Substitutions in a minibinder against a CopZ zinc binding domain-containing protein

The starting design is a helical minibinder of 77 residues that lays its first two helices across a surface made mostly of loops. Its target is a CopZ zinc binding domain-containing protein from Pseudomonadota, possibly just one domain of it.

Target sequence: MRTVLAATLESVLNEGGLAAWGGKGPLFICRTPGCAVVYSNLVGNPVLTQEHLKHPYGAKLGADPAIACPCFGFTWDQVETRKKADPVSATIAAKIGSEGCDCRHTNPEGICCLAAVKEREEGG

Starting design: SPIARARDFFKQAKEDPDVDPSDVLEVMLAVAKIKGKSEAEVRKMYDAAVAKAKAEGKDFNEVLPELAQQVEDYLMN

In silico complex, binder last:
């Protein structure tokens, strides 16, 4: 299970999420689309859901918008539509090169979205 | 399991040069609480790792593999 560090949590959580998290230690992200839990603590208790984030975590079913890349605002619909002719991953890579990326502070997973977008494009 | 999650954290943290030492300490303290181990001993272990990094002119992430092994040996078993 992927760990999300305090620096990311401080940036992606709204006021309710910050209060529920309590500001101590990393959390573990649940990527399961049908699960309401976004973050749980070390002992596995649910801590945070979509309502505790500033912006919906795009991997969850029913996320609106279903964001694939929070840094640049690309949606999963754009990823699917463009994947054969004008891949979103190529646009993301170019933008990272020219503008930089702040994925540690924008992505609920605390990492760059590029690998996940490429995986979806290739056979997701 | 909480111990499996802690192992996942250390595996990830060893690969991340930007890991905050305070996140490492919080996981160590949580594991100690679950296992009924001394918090004072955990803080001593953590402080020794920080001091070693400073004495050797290293970033914390360079001593983290050794600290992670100590956590595995003392706290998780």
């Amino acid at each position: 299970m992927r760990t999300v560090l305090a620096a990311t949590l401080e940036s992606v959580l709204n006021e309710g999420g910050l209060a529920a998290w309590g500001g101590k230690g990393p959390l573990f992200i649940c990527r399961t689309p049908g699960c309401a839990v976004v973050y749980s603590n070390l002992v596995g208790n649910p801590v945070l859901t979509q309502e505790h984030l500033k912006h919906p975590y795009g991997a969850k079913l029913g996320a609106d918008p279903a964001i694939a890349c929070p840094c640049f605002g690309f949606t999963w619909d754009q990823v699917e539509t463009r994947k054969k002719a004008d891949p979103v991953s190529a646009t993301i890579a170019a933008k990272i090169g020219s503008e930089g990326c702040d994925c540690r502070h924008t992505n609920p997973e605390g990492i760059c979205c590029l690998a996940a977008v490429k995986e979806r494009e290739e056979g997701g | 399991s909480p111990i499996a999650r802690a192992r996942d954290f250390f595996k990830q943290a060893k690969e991340d040069p930007d890991v905050d030492p305070s996140d490492v300490l919080e996981v160590m303290l949580a594991v100690a609480k679950i296992k009924g181990k001394s918090e004072a001993e955990v803080r001593k272990m953590y402080d020794a790792a920080v001091a070693k990094a400073k004495a050797e002119g290293k970033d914390f992430n360079e001593v983290l593999p050794e600290l992670a092994q100590q956590v595995e040996d003392y706290l998780m078993n």

Every structure and effect here comes from a computer model's assessment of the interface, not from measurement. Residues belong to the binder unless I call them the target's.

On helix 1, R5 lies against target F28 and L42 and hydrogen bonds to target S40 and the backbone of target N41, while F9 covers target T3, P26 and F28. P2 and I34 meet at target V43. D8, Q12 and D23 hydrogen bond to the backbone near the target's N-terminus, and loop residues D16 and D18 form salt bridges with target R104.

Step 1 is V27->L in helix 2, where valine rests on target P26. Computed binding is essentially unchanged, so the starting design remains the incumbent, the best so far. Leucine also reaches target F28 and L42, but F9 loses target P26 amid other shifts, so gains and losses may cancel.

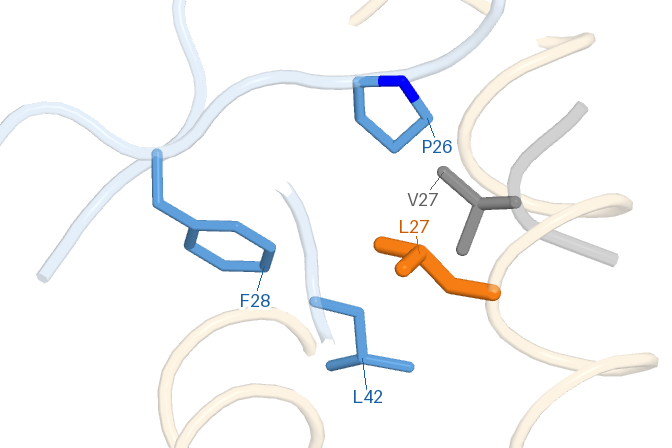
V27->L beside target P26, F28 and L42, with the old side chain gray, the new one orange and target residues blue. Dashes in these pictures mark polar contacts in a single prediction; only those that persist from model to model count as bonds in the text.

Step 2 makes V31->A, shortening a helix 2 residue that only grazes target L42. The variant is expected to be a much weaker binder and cannot be placed reliably on the target. So slight a contact hardly explains this; perhaps valine supports the binder's own packing.

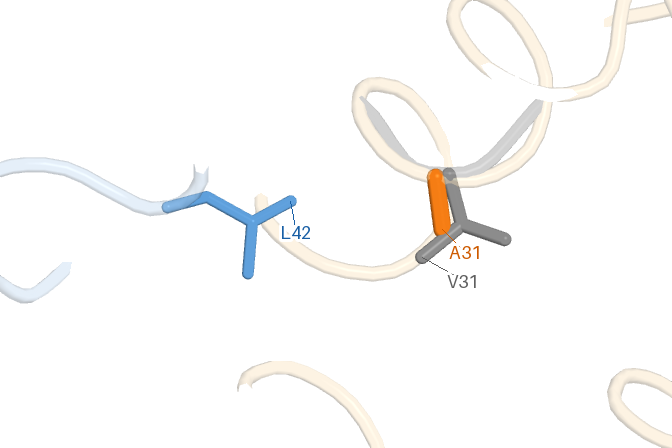
V31->A near target L42, overlaid on the incumbent's pose.

Step 3 combines P2->I, A6->L, E26->L and I34->V. P2 sits on target L42 and V43, A6 brushes target L42, E26 lies on target G25, and I34 meets target V43. Computed binding drops sharply, leaving no dependable pose. The new side chains may fit poorly around target L42 and V43, but no single substitution can be blamed.

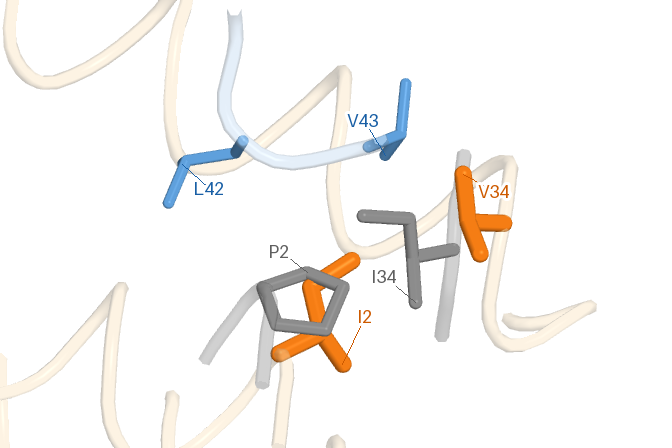
P2->I and I34->V with target L42 and V43.

Step 4 tries D18->Y, V27->L and V31->A, at residues that respectively pair with target R104, rest on target P26 and graze target L42. The set is predicted to diminish binding greatly, and its placement is uncertain. Given step 2, V31->A could be enough to account for that.

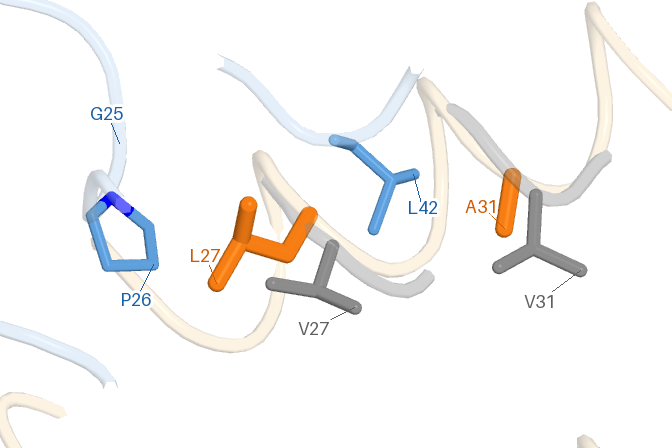
V27->L and V31->A on the incumbent's pose, near target G25, P26 and L42.

Step 5 brings P2->V, R5->Y, D8->I and E26->Y. P2 and R5 share target L42, D8 bonds to the backbone of target M1, and E26 touches target G25. Computed binding falls a long way, with no trustworthy pose. Losing the hydrogen bonds of R5 and D8 is a plausible cause, though not an isolated one.

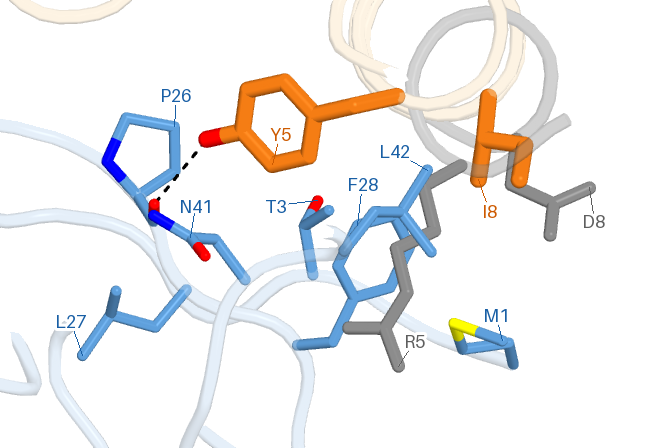
R5->Y and D8->I among target M1, T3, P26, F28, N41 and L42.

Step 6 joins K14->E and D59->P, both without steady target contacts, to V27->L over target P26. This is predicted to boost binding, and all three enter the incumbent. L27 touches target P26 and L42, while F9 and D23 each trade a contact for target L5. Since V27->L alone is neutral, the other substitutions probably contribute, perhaps through proline stiffening its loop.

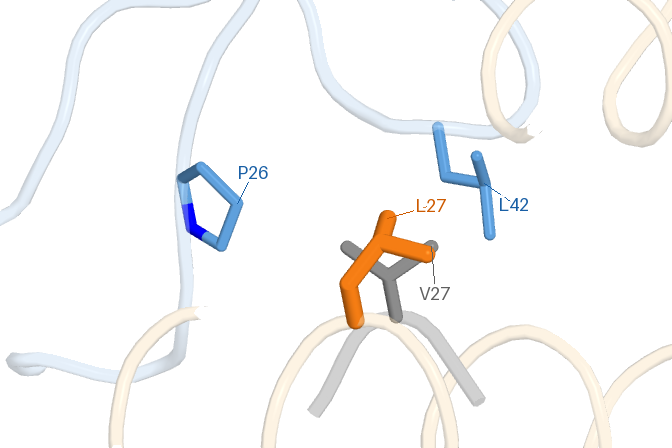
V27->L against target P26 and L42.

In step 7, D16->E lengthens a loop residue that forms a salt bridge with target R104. Although the charge is preserved, computed binding goes down steeply and the pose becomes unreliable. The loop may depend on aspartate's shorter reach.

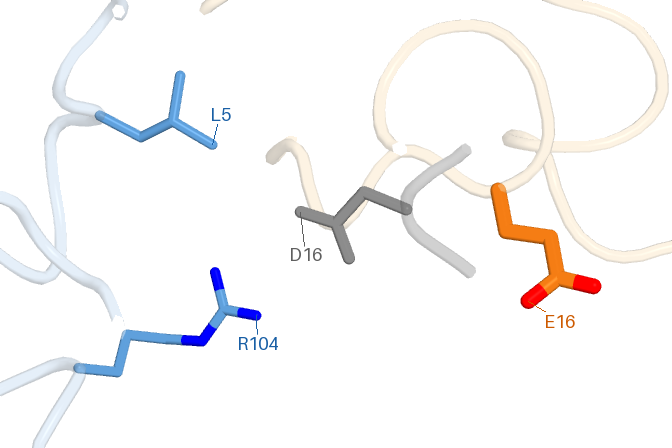
D16->E overlaid on the incumbent's pose, with target L5 and R104.

Step 8 makes F9->P, E26->I, A30->L and I34->V. F9 covers target T3, L5 and P26, E26 meets target G25, A30 skims target L42, and I34 contacts target L42 and V43. A far weaker binder is expected, with no settled placement. Proline is a natural suspect, since it removes an aromatic ring and tends to break helices, but it is not tested alone.

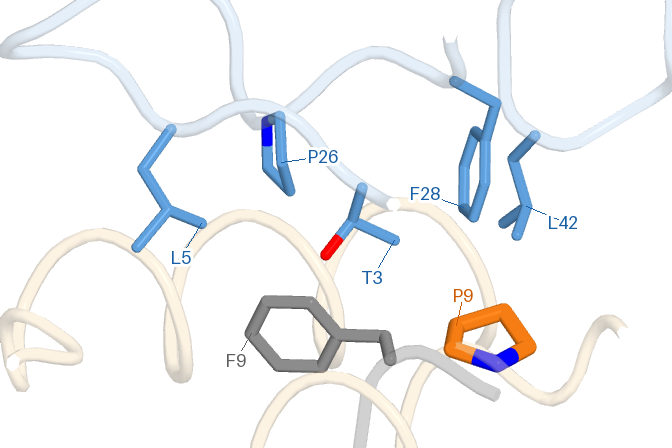
F9->P on the incumbent's pose, among target T3, L5, P26, F28 and L42.

Step 9 introduces S1->K, P2->R, D18->L and V19->A. P2 rests on target V43, while S1, D18 and V19 lightly touch target L42, R104 and L5, respectively. The combination is predicted to diminish binding severely and yields no credible pose. Positive charges beside the hydrophobic target L42 and V43 may be part of the reason.

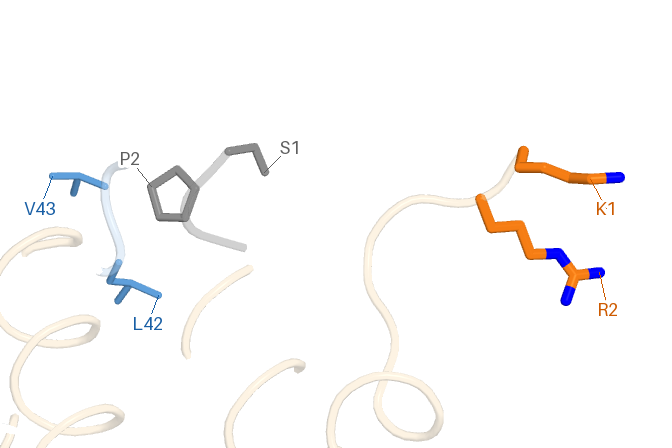
P2->R and S1->K on the incumbent's pose, by target L42 and V43.

Step 10 is R5->E, D18->E, E26->D and I34->E. R5 bonds to target S40 and N41, D18 grazes target R104, E26 meets target G25, and I34 covers target L42 and V43. Computed binding plunges, and the complex is left uncertain. Carboxylates probably replace neither arginine's hydrogen bond donors nor isoleucine's nonpolar surface, though these effects cannot be separated.

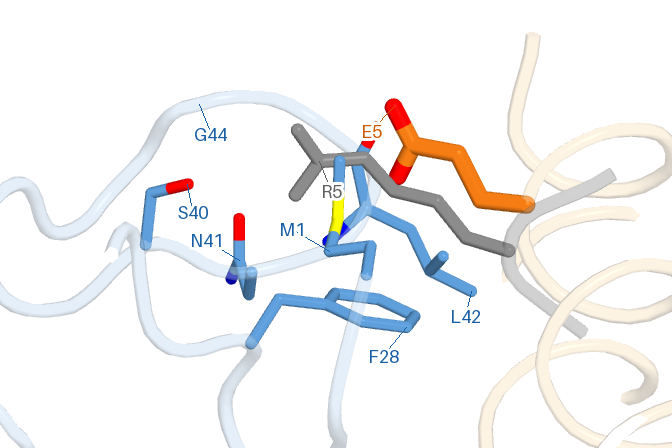
R5->E with target M1, F28, S40, N41, L42 and G44.

Step 11 tests V31->Q, where valine now sits against target L42. The result is expected to be a much weaker binder, without a reliable pose. As both alanine and glutamine fare badly, the site seems to need compact hydrophobic bulk.

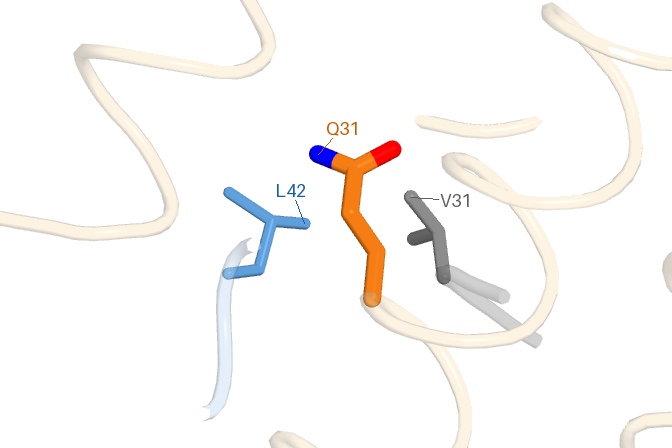
V31->Q beside target L42.

Step 12 combines D18->Y, D20->E, E26->Q and K33->E. D18 just reaches target R104, E26 lies on target G25, and the other two lack steady contacts. Computed binding goes up, making this the incumbent. Y18 lies against target R104, and Q26 keeps target G25. An aromatic ring suits arginine's flat guanidinium group, which may help, but the credit belongs to the whole set.

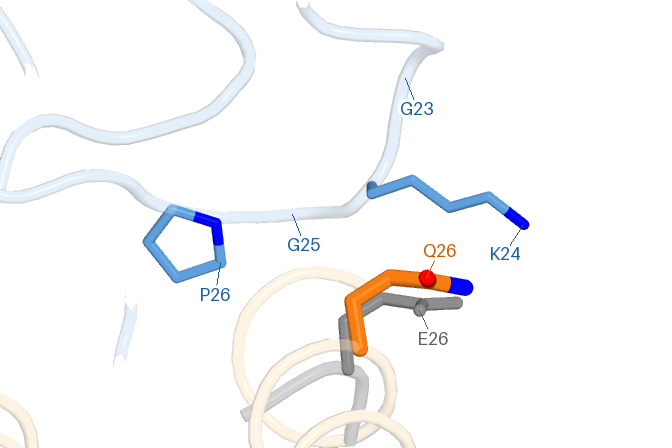
E26->Q alongside target G23, K24, G25 and P26.

Step 13 applies V31->A to this incumbent, in which valine only brushes target L42. It is predicted to diminish binding heavily. Alanine still brushes that residue, but D23 loses its hydrogen bond to the backbone of target A6, even as Q12 and D16 gain polar contacts. These distant shifts suggest that valine helps position helix 2.

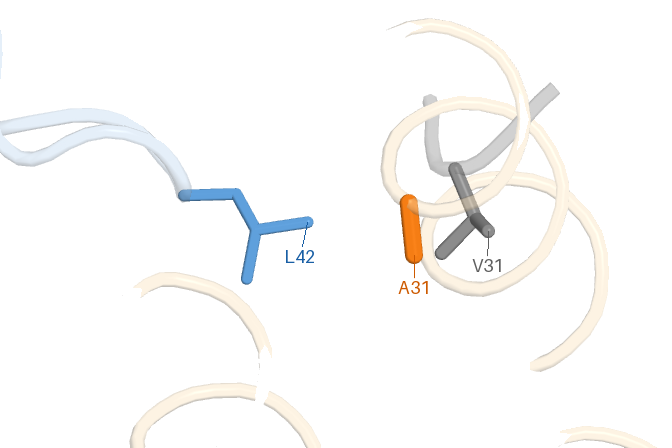
V31->A next to target L42.

Step 14 makes M28->I at a helix 2 position with no lasting target contact. Computed binding goes far down. Isoleucine makes no steady contact either, yet P2, D16 and D23 lose their respective links to target V43, R104 and A6. Its beta branch may disturb packing within the binder.

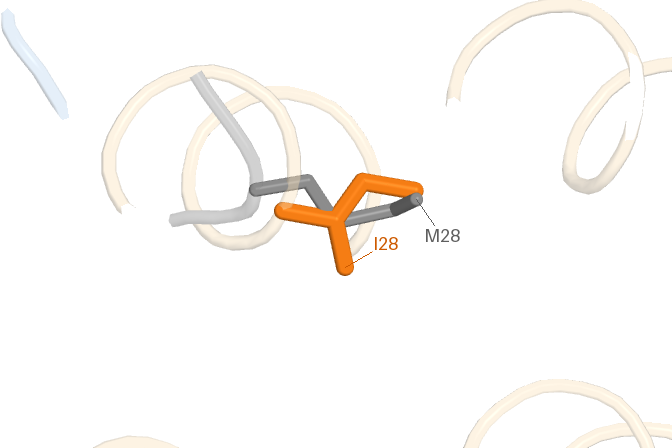
M28->I, with no target residue close enough to draw.

Step 15 tries P2->L, L27->Y and I34->E. P2 and I34 share target V43, I34 also covers target L42, and L27 skims target P26 and L42. The variant is expected to be a far weaker binder, and its pose is unresolved. A charge on the hydrophobic patch or crowding by tyrosine could contribute, as could losing the proline.

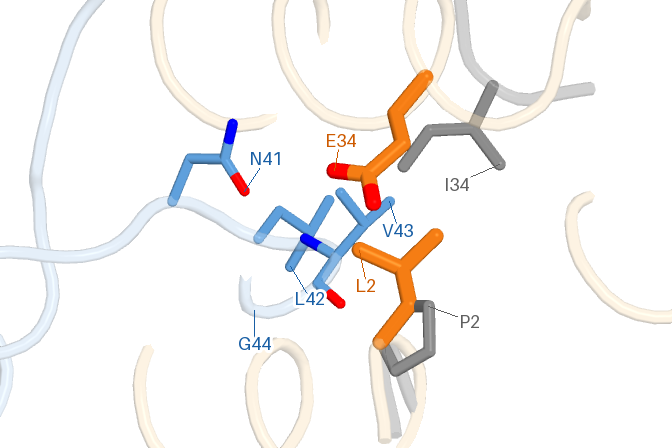
I34->E and P2->L on the incumbent's pose, near target N41, L42, V43 and G44.

Step 16 brings R5->L, D8->E, Q12->A and Y18->D. The first three residues bond to the target backbone at N41, M1 and T3, respectively, and Y18 leans on target R104. Computed binding falls drastically, with no convincing placement. Leucine and alanine side chains cannot hydrogen bond, which may explain part of the combined loss.

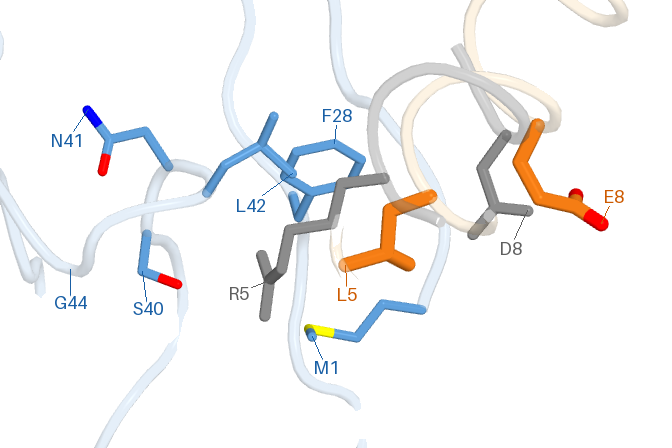
R5->L and D8->E with target M1, F28, S40, N41, L42 and G44.

Step 17 is Y46->H in helix 3, where tyrosine has no steady contact with the target. The substitution is predicted to boost binding and joins the incumbent. Histidine also stays off the interface, but V31 settles against target L42 again, so the effect is probably indirect.

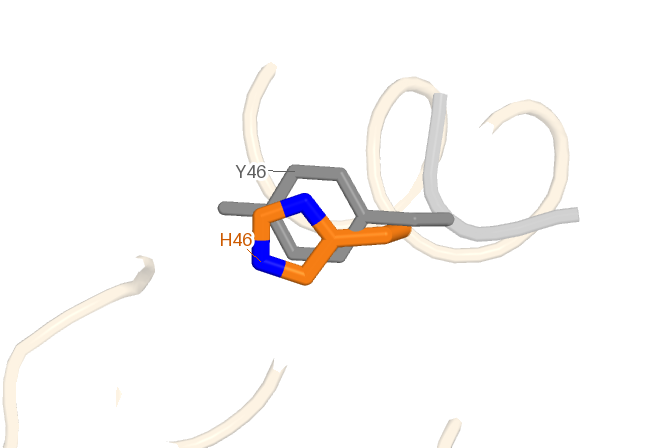
Y46->H, with no target residue near enough to show.

The best design overall carries K14->E, D18->Y, D20->E, E26->Q, V27->L, K33->E, Y46->H and D59->P. Its interface is modelled with confidence, and it is expected to be a much stronger binder than the start.

Final design: SPIARARDFFKQAEEDPYVEPSDVLQLMLAVAEIKGKSEAEVRKMHDAAVAKAKAEGKPFNEVLPELAQQVEDYLMN

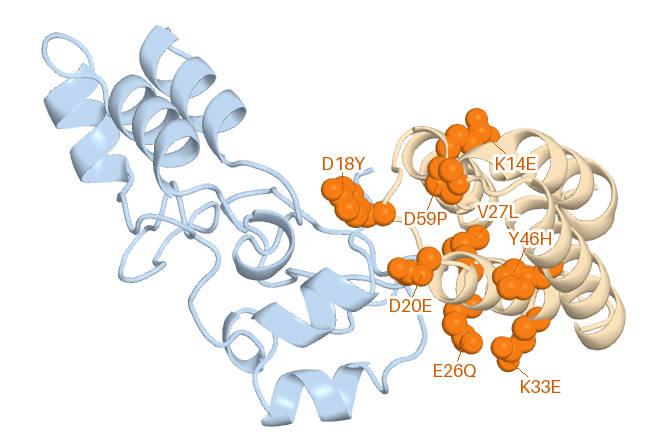
The final complex, with the target pale blue, the binder pale orange and side chains that differ from the start as orange spheres.

For this target, the predictions favor nonpolar cover over target L42 and V43, supplied by P2, L27, V31 and I34, with the aromatic F9 over target T3 and P26. They also favor keeping side chains that hydrogen bond to exposed target backbone: R5, D8, Q12 and D23. Near target R104 they prefer aspartate to glutamate at binder position 16, although its salt bridge is absent from the final interface. Y18 on target R104 and Q26 on target K24 and G25 fit well, but are supported only as part of a group.

The predictions argue against shrinking V31, making it polar, or putting isoleucine in place of M28, however minor their contacts look. On the less direct evidence of combined substitutions, also avoid charges at binder positions 2 and 34, proline at position 9, and replacing R5.